# Designing a minibinder for bacterial HPr

How do you grip a surface where small alanines and oily leucines sit among long, charged arginines? The nonpolar patches need close cover, while any polar group buried along with them needs a partner to replace water. That is the problem posed by this site on a bacterial HPr family phosphocarrier protein.

Target: MVERRVVVRLREGVHARPAAQLAQLASEFAATVQLCRDSLVVDARSALGILSLAAEYGAELLIRAEGPDAHEAVECIAAFLQGEKQVRQER

Starting 67-residue minibinder: DDDDELARQLRRDFRLLRRLKEAARRGGSRAARDLFLDEDEFEVLEREVERQYRRFWRRRRRRRRRQ

Backbone model:
């Protein structure tokens, strides 16, 4: 199991579009990934679950992953939440 | 069992999304306006929820074929 704390640096928070993008990103890993805020725990493949975290700019989340590519999953998801990575659709 | 619970959760997510879309259309919920910055975001979210549902069913069919 791999865990990492991250602070959300998306200026508008994790609203519907980044929530959908994050769920899409999480679904590409073999690892199962959870996002935790306080006592709320959601599956990172659920865009509605992610949205329900109500993670605004500056919110602290814990990323938990388990599986063969768990380290890559955590790193990628953390970078997205910190505004350092975007879902690759156009380059 | 666990697969059935996940399928139920995905169905409830879809129903909740539809309800949030209706609430945002009425203009009565500030929380919905903060979560959906424009109307395209409802469609993006709907598409992703549906995509996860289809992916779940595809994975379930693979397991059944193996047995």
């Amino acid at each position: 199991m791999v865990e990492r704390r991250v602070v959300v640096r998306l200026r508008e928070g994790v609203h519907a579009r980044p929530a959908a993008q994050l769920a899409q990103l999480a679904s590409e890993f073999a690892a199962t990934v959870q996002l935790c805020r306080d006592s709320l725990v959601v599956d990172a493949r659920s865009a509605l679950g992610i949205l329900s975290l109500a993670a605004e700019y500056g919110a602290e989340l814990l990323i938990r992953a388990e599986g063969p590519d768990a380290h890559e999953a955590v790193e990628c998801i953390a970078a997205f939440l910190q505004g350092e990575k975007q879902v690759r659709q156009e380059r | 069992d666990d697969d059935d619970e996940l399928a139920r959760q995905l169905r409830r997510d879809f129903r909740l999304l539809r309800r949030l879309k209706e609430a945002a259309r009425r203009g009565g919920s500030r929380a919905a306006r903060d979560l959906f910055l424009d109307e395209d975001e409802f469609e993006v979210l709907e598409r992703e929820v549906e995509r996860q549902y289809r992916r779940f069913w595809r994975r379930r069919r693979r397991r059944r074929r193996r047995q």

Every structure and effect described here comes from computation rather than measurement. Each round adds substitutions to the baseline, the best design so far.

## Round 1: L6H, A24H, R65A

With L6H, A24H and R65A, predicted binding is much stronger, and all three enter the baseline. The starting design has no reliable placement on HPr. Now H6, in binder helix 1, rests against target R45 and makes a hydrogen bond that leucine's side chain cannot. Binder H24 and A65 make no lasting contact, though this round cannot separate the three effects.

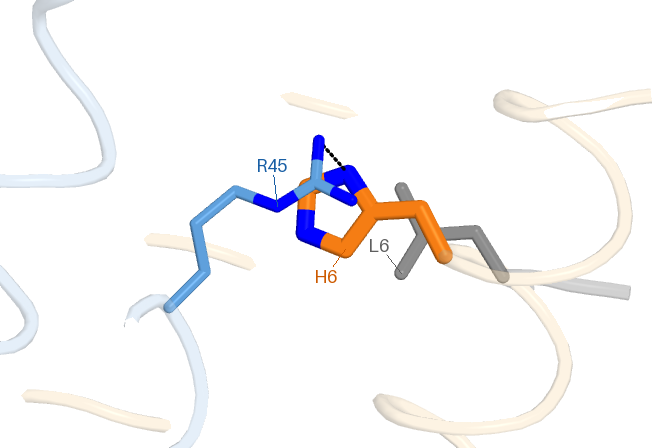
L6H beside target R45, with the old binder laid onto the new pose, the old side chain gray, the new one orange and the target blue. Throughout, dashed lines are the polar contacts of just the one model drawn; the discussion ignores those that don't recur across predictions.

## Round 2: R19A, V49I

R19A and V49I strengthen predicted binding and are kept. One removes a positive charge from helix 1, and the other enlarges a nonpolar side chain in helix 3. Neither position steadily touches HPr before or after, so the contacts do not explain the gain.

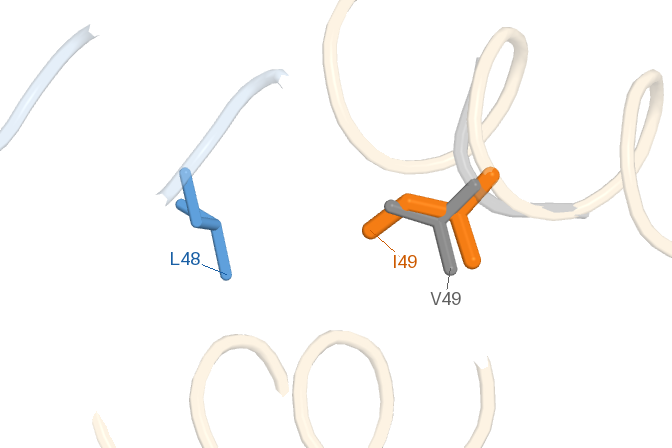
V49I shown with target L48.

## Round 3: D2W, D13A

D2W and D13A make predicted binding much weaker, so the baseline stands. In helix 1, D2 forms a salt bridge with target R45, while D13 hydrogen-bonds to target S46 and lies against target L48. Both carboxylates disappear in the variant, which has no dependable placement. Either loss could be responsible.

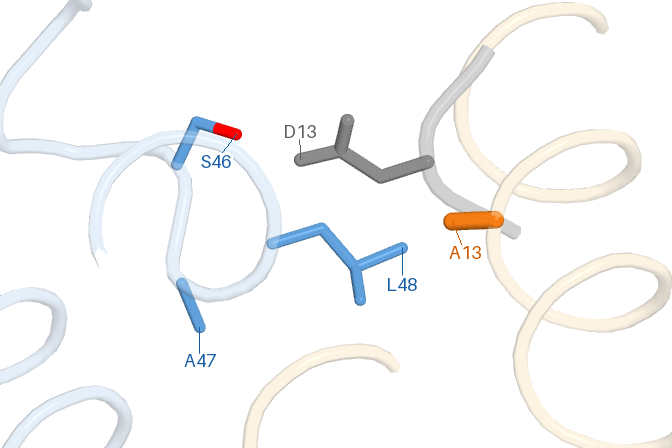
D13A with target S46, A47 and L48.

## Round 4: D13G, E48T

Pairing D13G with E48T greatly weakens predicted binding, and both are dropped. The baseline's E48, in helix 3, stretches across target A20, A23 and Q24 and hydrogen-bonds to the Q24 backbone. Threonine probably lacks that reach, while glycine removes the binder side chain serving target S46. No convincing complex emerges.

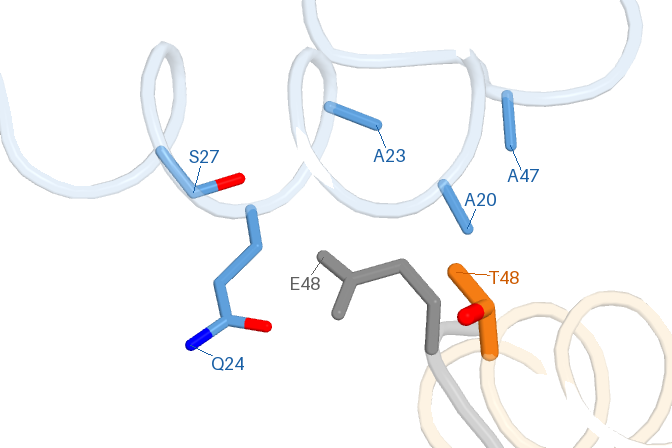
E48T with target A20, A23, Q24, S27 and A47.

## Round 5: L45G, Q52R

After L45G and Q52R, predicted binding is far weaker, and the baseline is unchanged. In helix 3, L45 covers target A16, while Q52 touches target S27 and hydrogen-bonds to the target backbone at A23 and R45. The variant's placement is uncertain, perhaps because glycine removes nonpolar cover and loosens the helix, or because arginine fits poorly where a neutral amide sits.

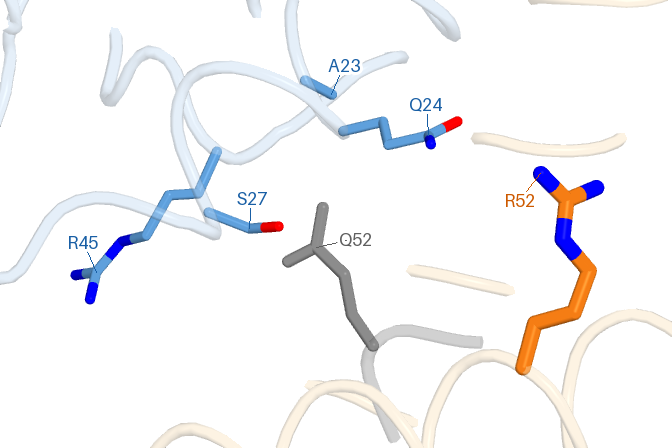
Q52R with target A23, Q24, S27 and R45, the variant laid onto the earlier pose.

## Round 6: V44D, R51Q

V44D and R51Q sharply weaken predicted binding and are discarded. On helix 3, V44 leans on target R17, and R51 contacts target Q24 and hydrogen-bonds to target S27. An aspartate near arginine looks attractive, but it sacrifices nonpolar surface, while glutamine gives up length and charge. Either might explain why the variant finds no clear docking position.

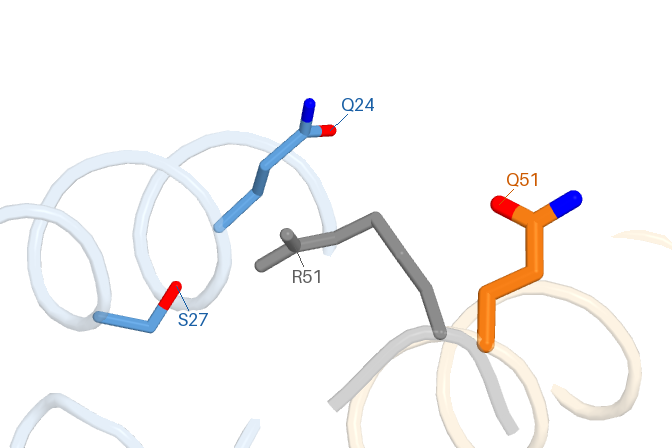
R51Q with target Q24 and S27.

## Round 7: L17F, E41D

With L17F and E41D, predicted binding is weaker, and neither is kept. Helix 1's L17 sits against target L48, whereas the bulkier phenylalanine only grazes it. In helix 3, D41 retains the contact with target A16. Binder I49 picks up target L48 as binder D13 loses it, and binder Q52 leaves target S27, suggesting a shifted fit.

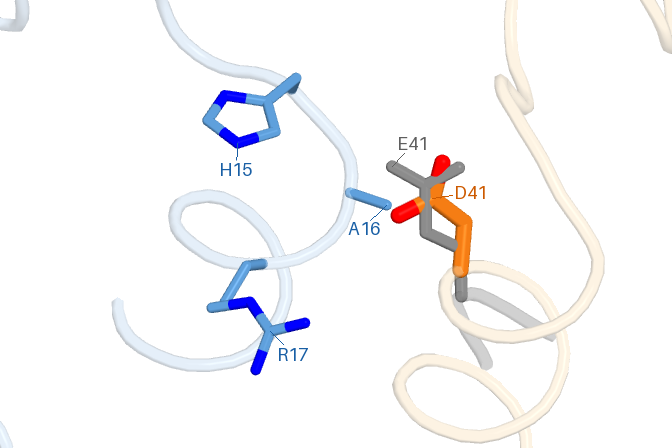
E41D with target H15, A16 and R17.

## Round 8: L37V, Q52E

L37V and Q52E give much weaker predicted binding and are set aside. Unlike glutamine, a charged glutamate cannot donate hydrogen bonds, which may be why binder E52 loses the target backbone and merely brushes target R45. V37, in a binder loop, gains contact with target H15, but helix 1 loses its salt bridge to target R45 and Q9's contacts with target D43 and S46.

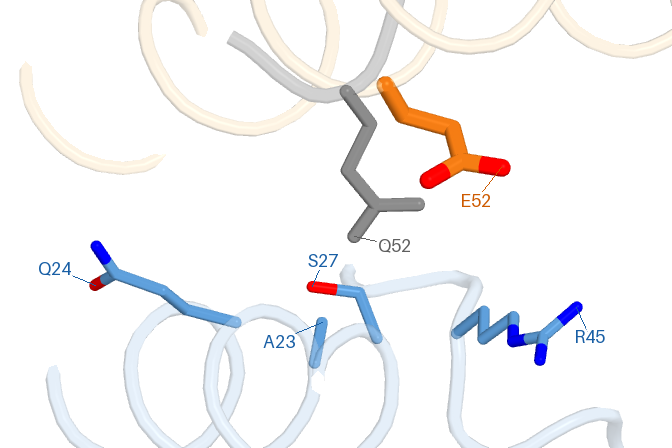
Q52E with target A23, Q24, S27 and R45.

## Round 9: D13E, L17Y

Combining D13E and L17Y leaves predicted binding far weaker, so the baseline holds. Both larger side chains still touch target L48, and E13 still hydrogen-bonds to target S46. Contacts appear at binder L35 and L37, but binder D2, H6 and Q9 lose interactions with target R45 or D43. The extra bulk may push the start of helix 1 away.

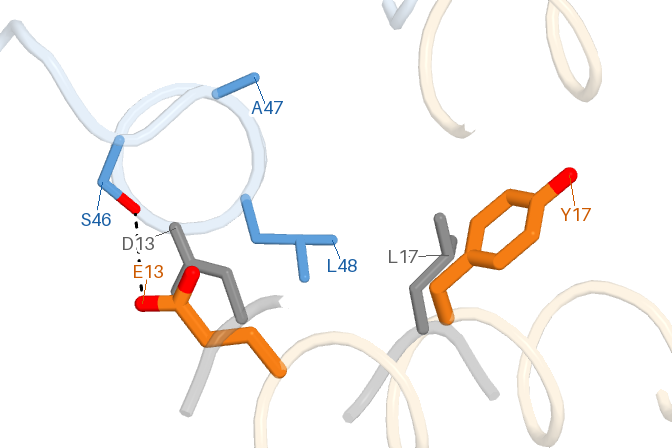
D13E and L17Y with target S46, A47 and L48.

## Round 10: Q9M, E41R, E48G

Q9M, E41R and E48G together make predicted binding much weaker, and the set is rejected. Methionine replaces an amide beside target D43 and S46, arginine reverses the charge next to target A16, and glycine strips away the side chain spanning target A20, A23 and Q24. The variant cannot be placed reliably, and no single substitution can be blamed.

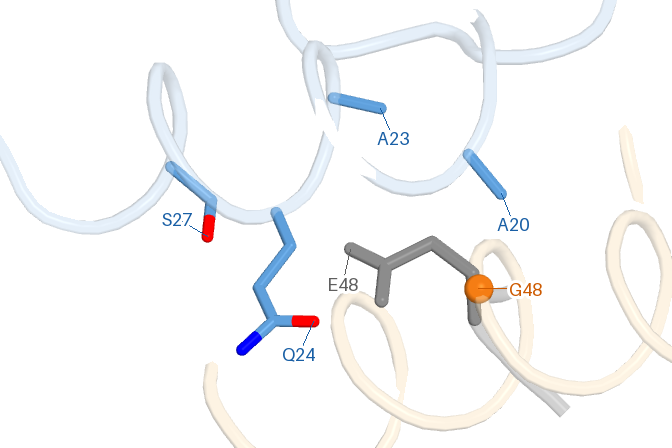
E48G with target A20, A23, Q24 and S27, the variant laid onto the earlier pose.

## Round 11: D2N, L35H

D2N and L35H leave predicted binding about the same and are not carried forward. Binder N2 replaces the salt bridge to target R45 with a hydrogen bond, suggesting that a neutral polar partner can suffice. Position 35, in helix 2, has no consistent contact in either form, and binder Q9 slips off target D43.

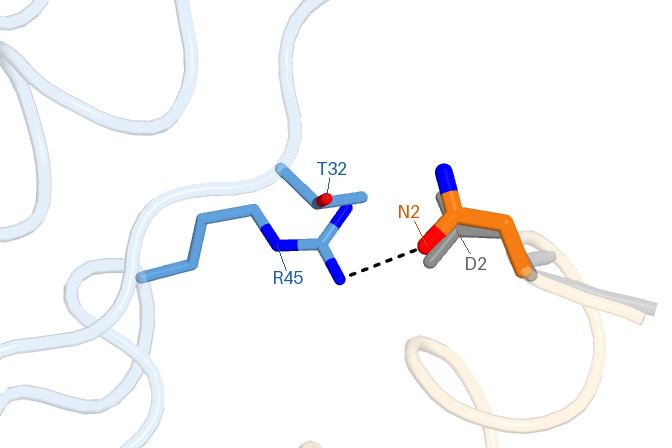
D2N with target T32 and R45.

## Round 12: H6E, E41D

With H6E and E41D, predicted binding weakens greatly, and both are dropped. Despite its complementary charge, binder E6 hardly reaches target R45, and binder D2 loses its salt bridge there. Histidine's flat ring may suit that arginine better. Binder D41 still meets target A16, but it could share the blame, since round 7 includes it too.

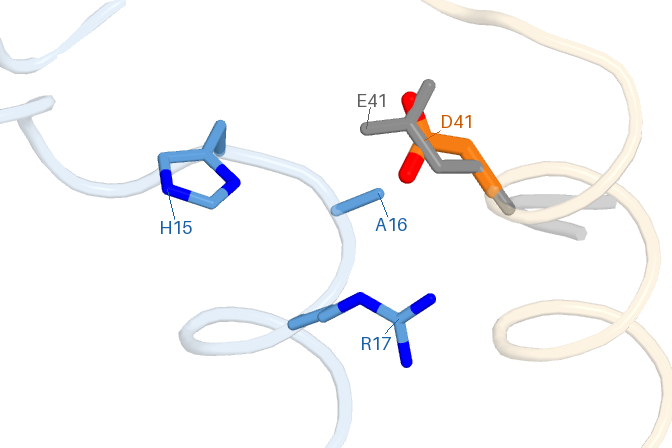
E41D with target H15, A16 and R17.

## Round 13: D40N, E48K

D40N and E48K produce far weaker predicted binding, leaving the baseline in place. In helix 3, D40 only skims target R17, whereas E48 hydrogen-bonds to the backbone of target Q24. Lysine cannot accept a hydrogen bond as glutamate does, making it the likelier, though unproven, reason that the variant has no settled placement.

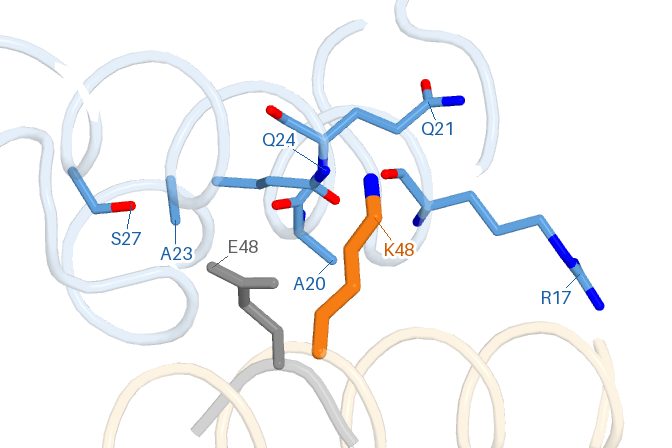
E48K with target R17, A20, Q21, A23, Q24 and S27, the variant laid onto the earlier pose.

## Round 14: A32I, R55Q

A32I and R55Q yield stronger predicted binding and join the baseline. Position 32, in helix 2, makes no steady contact either way. Helix 3's R55 hydrogen-bonds to the backbone of target S27 and touches target E28, while Q55 only grazes them. The gain may arise elsewhere: binder L35 forms a backbone-to-backbone hydrogen bond with target A16, and binder L37 meets target E12 and H15. Some packing against target A23, Q24 and L48 is lost.

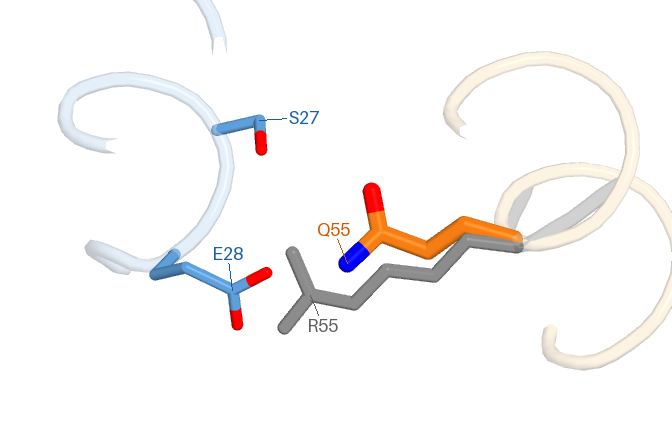
R55Q with target S27 and E28.

## Round 15: D1S, V44I

Adding D1S and V44I leaves predicted binding essentially unchanged, so the baseline stays. The binder's first residue has no regular partner in either form. Binder I44 rests on target R17 just as valine does, so its extra carbon appears to be tolerated without benefit.

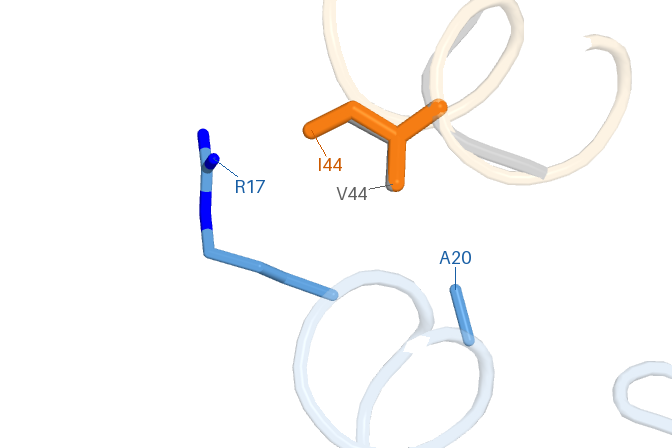
V44I with target R17 and A20.

## Round 16: Q9M, F56V

With Q9M and F56V, predicted binding is stronger, and both are kept. In helix 1, Q9 touches only target S46, whereas flexible, nonpolar M9 spreads across target D43, R45 and S46. Binder H6 regains its hydrogen bond to target R45, and binder D13 and R51 add packing. Position 56, in helix 3, has no lasting contact, so methionine is the more plausible contributor, though it is never tested alone. Its companions probably account for the loss in round 10.

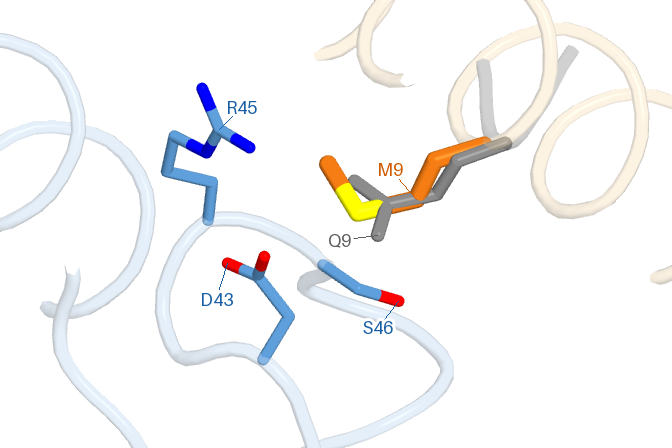
Q9M with target D43, R45 and S46.

## The resulting design

The best design comes from round 16 and carries L6H, Q9M, R19A, A24H, A32I, V49I, R55Q, F56V and R65A. Its interface is confidently modelled, and its predicted binding is much stronger than the starting design's.

Final sequence: DDDDEHARMLRRDFRLLRALKEAHRRGGSRAIRDLFLDEDEFEVLEREIERQYRQVWRRRRRRRARQ

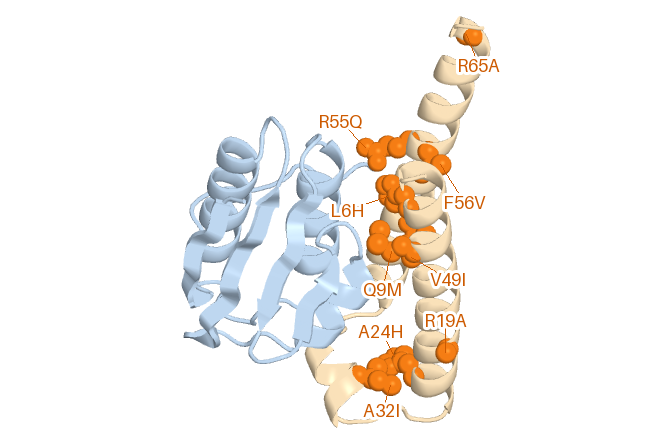
The final complex, with the target pale blue, the binder pale orange and side chains that differ from the start as orange spheres.

## What this target wants

On binder helix 1, the predictions favor surrounding target R45 with an acidic or neutral polar residue at position 2, histidine at 6 and methionine at 9. A short aspartate at 13 hydrogen-bonds to target S46 and the backbone of target A47.

Binder L16, L35, F36 and L45 provide nonpolar cover for the patch formed by target A16, A20, L48 and L51. Target R17 takes salt bridges from binder D38 and E41, with valine or isoleucine at binder position 44 alongside. Further along helix 3, the predictions favor glutamate at 48 and glutamine at 52, both bonding to the target backbone, while binder R51 pairs with target E28.

They disfavor shrinking or lengthening binder D13, shortening or reversing the charge of binder E41 and E48, charging binder positions 6, 44 or 52, and putting aromatics at binder position 17. Each warning comes from combined substitutions, so individual blame remains uncertain. Across these models, a side chain's reach and hydrogen-bonding role appear to be better guides than opposite charge alone.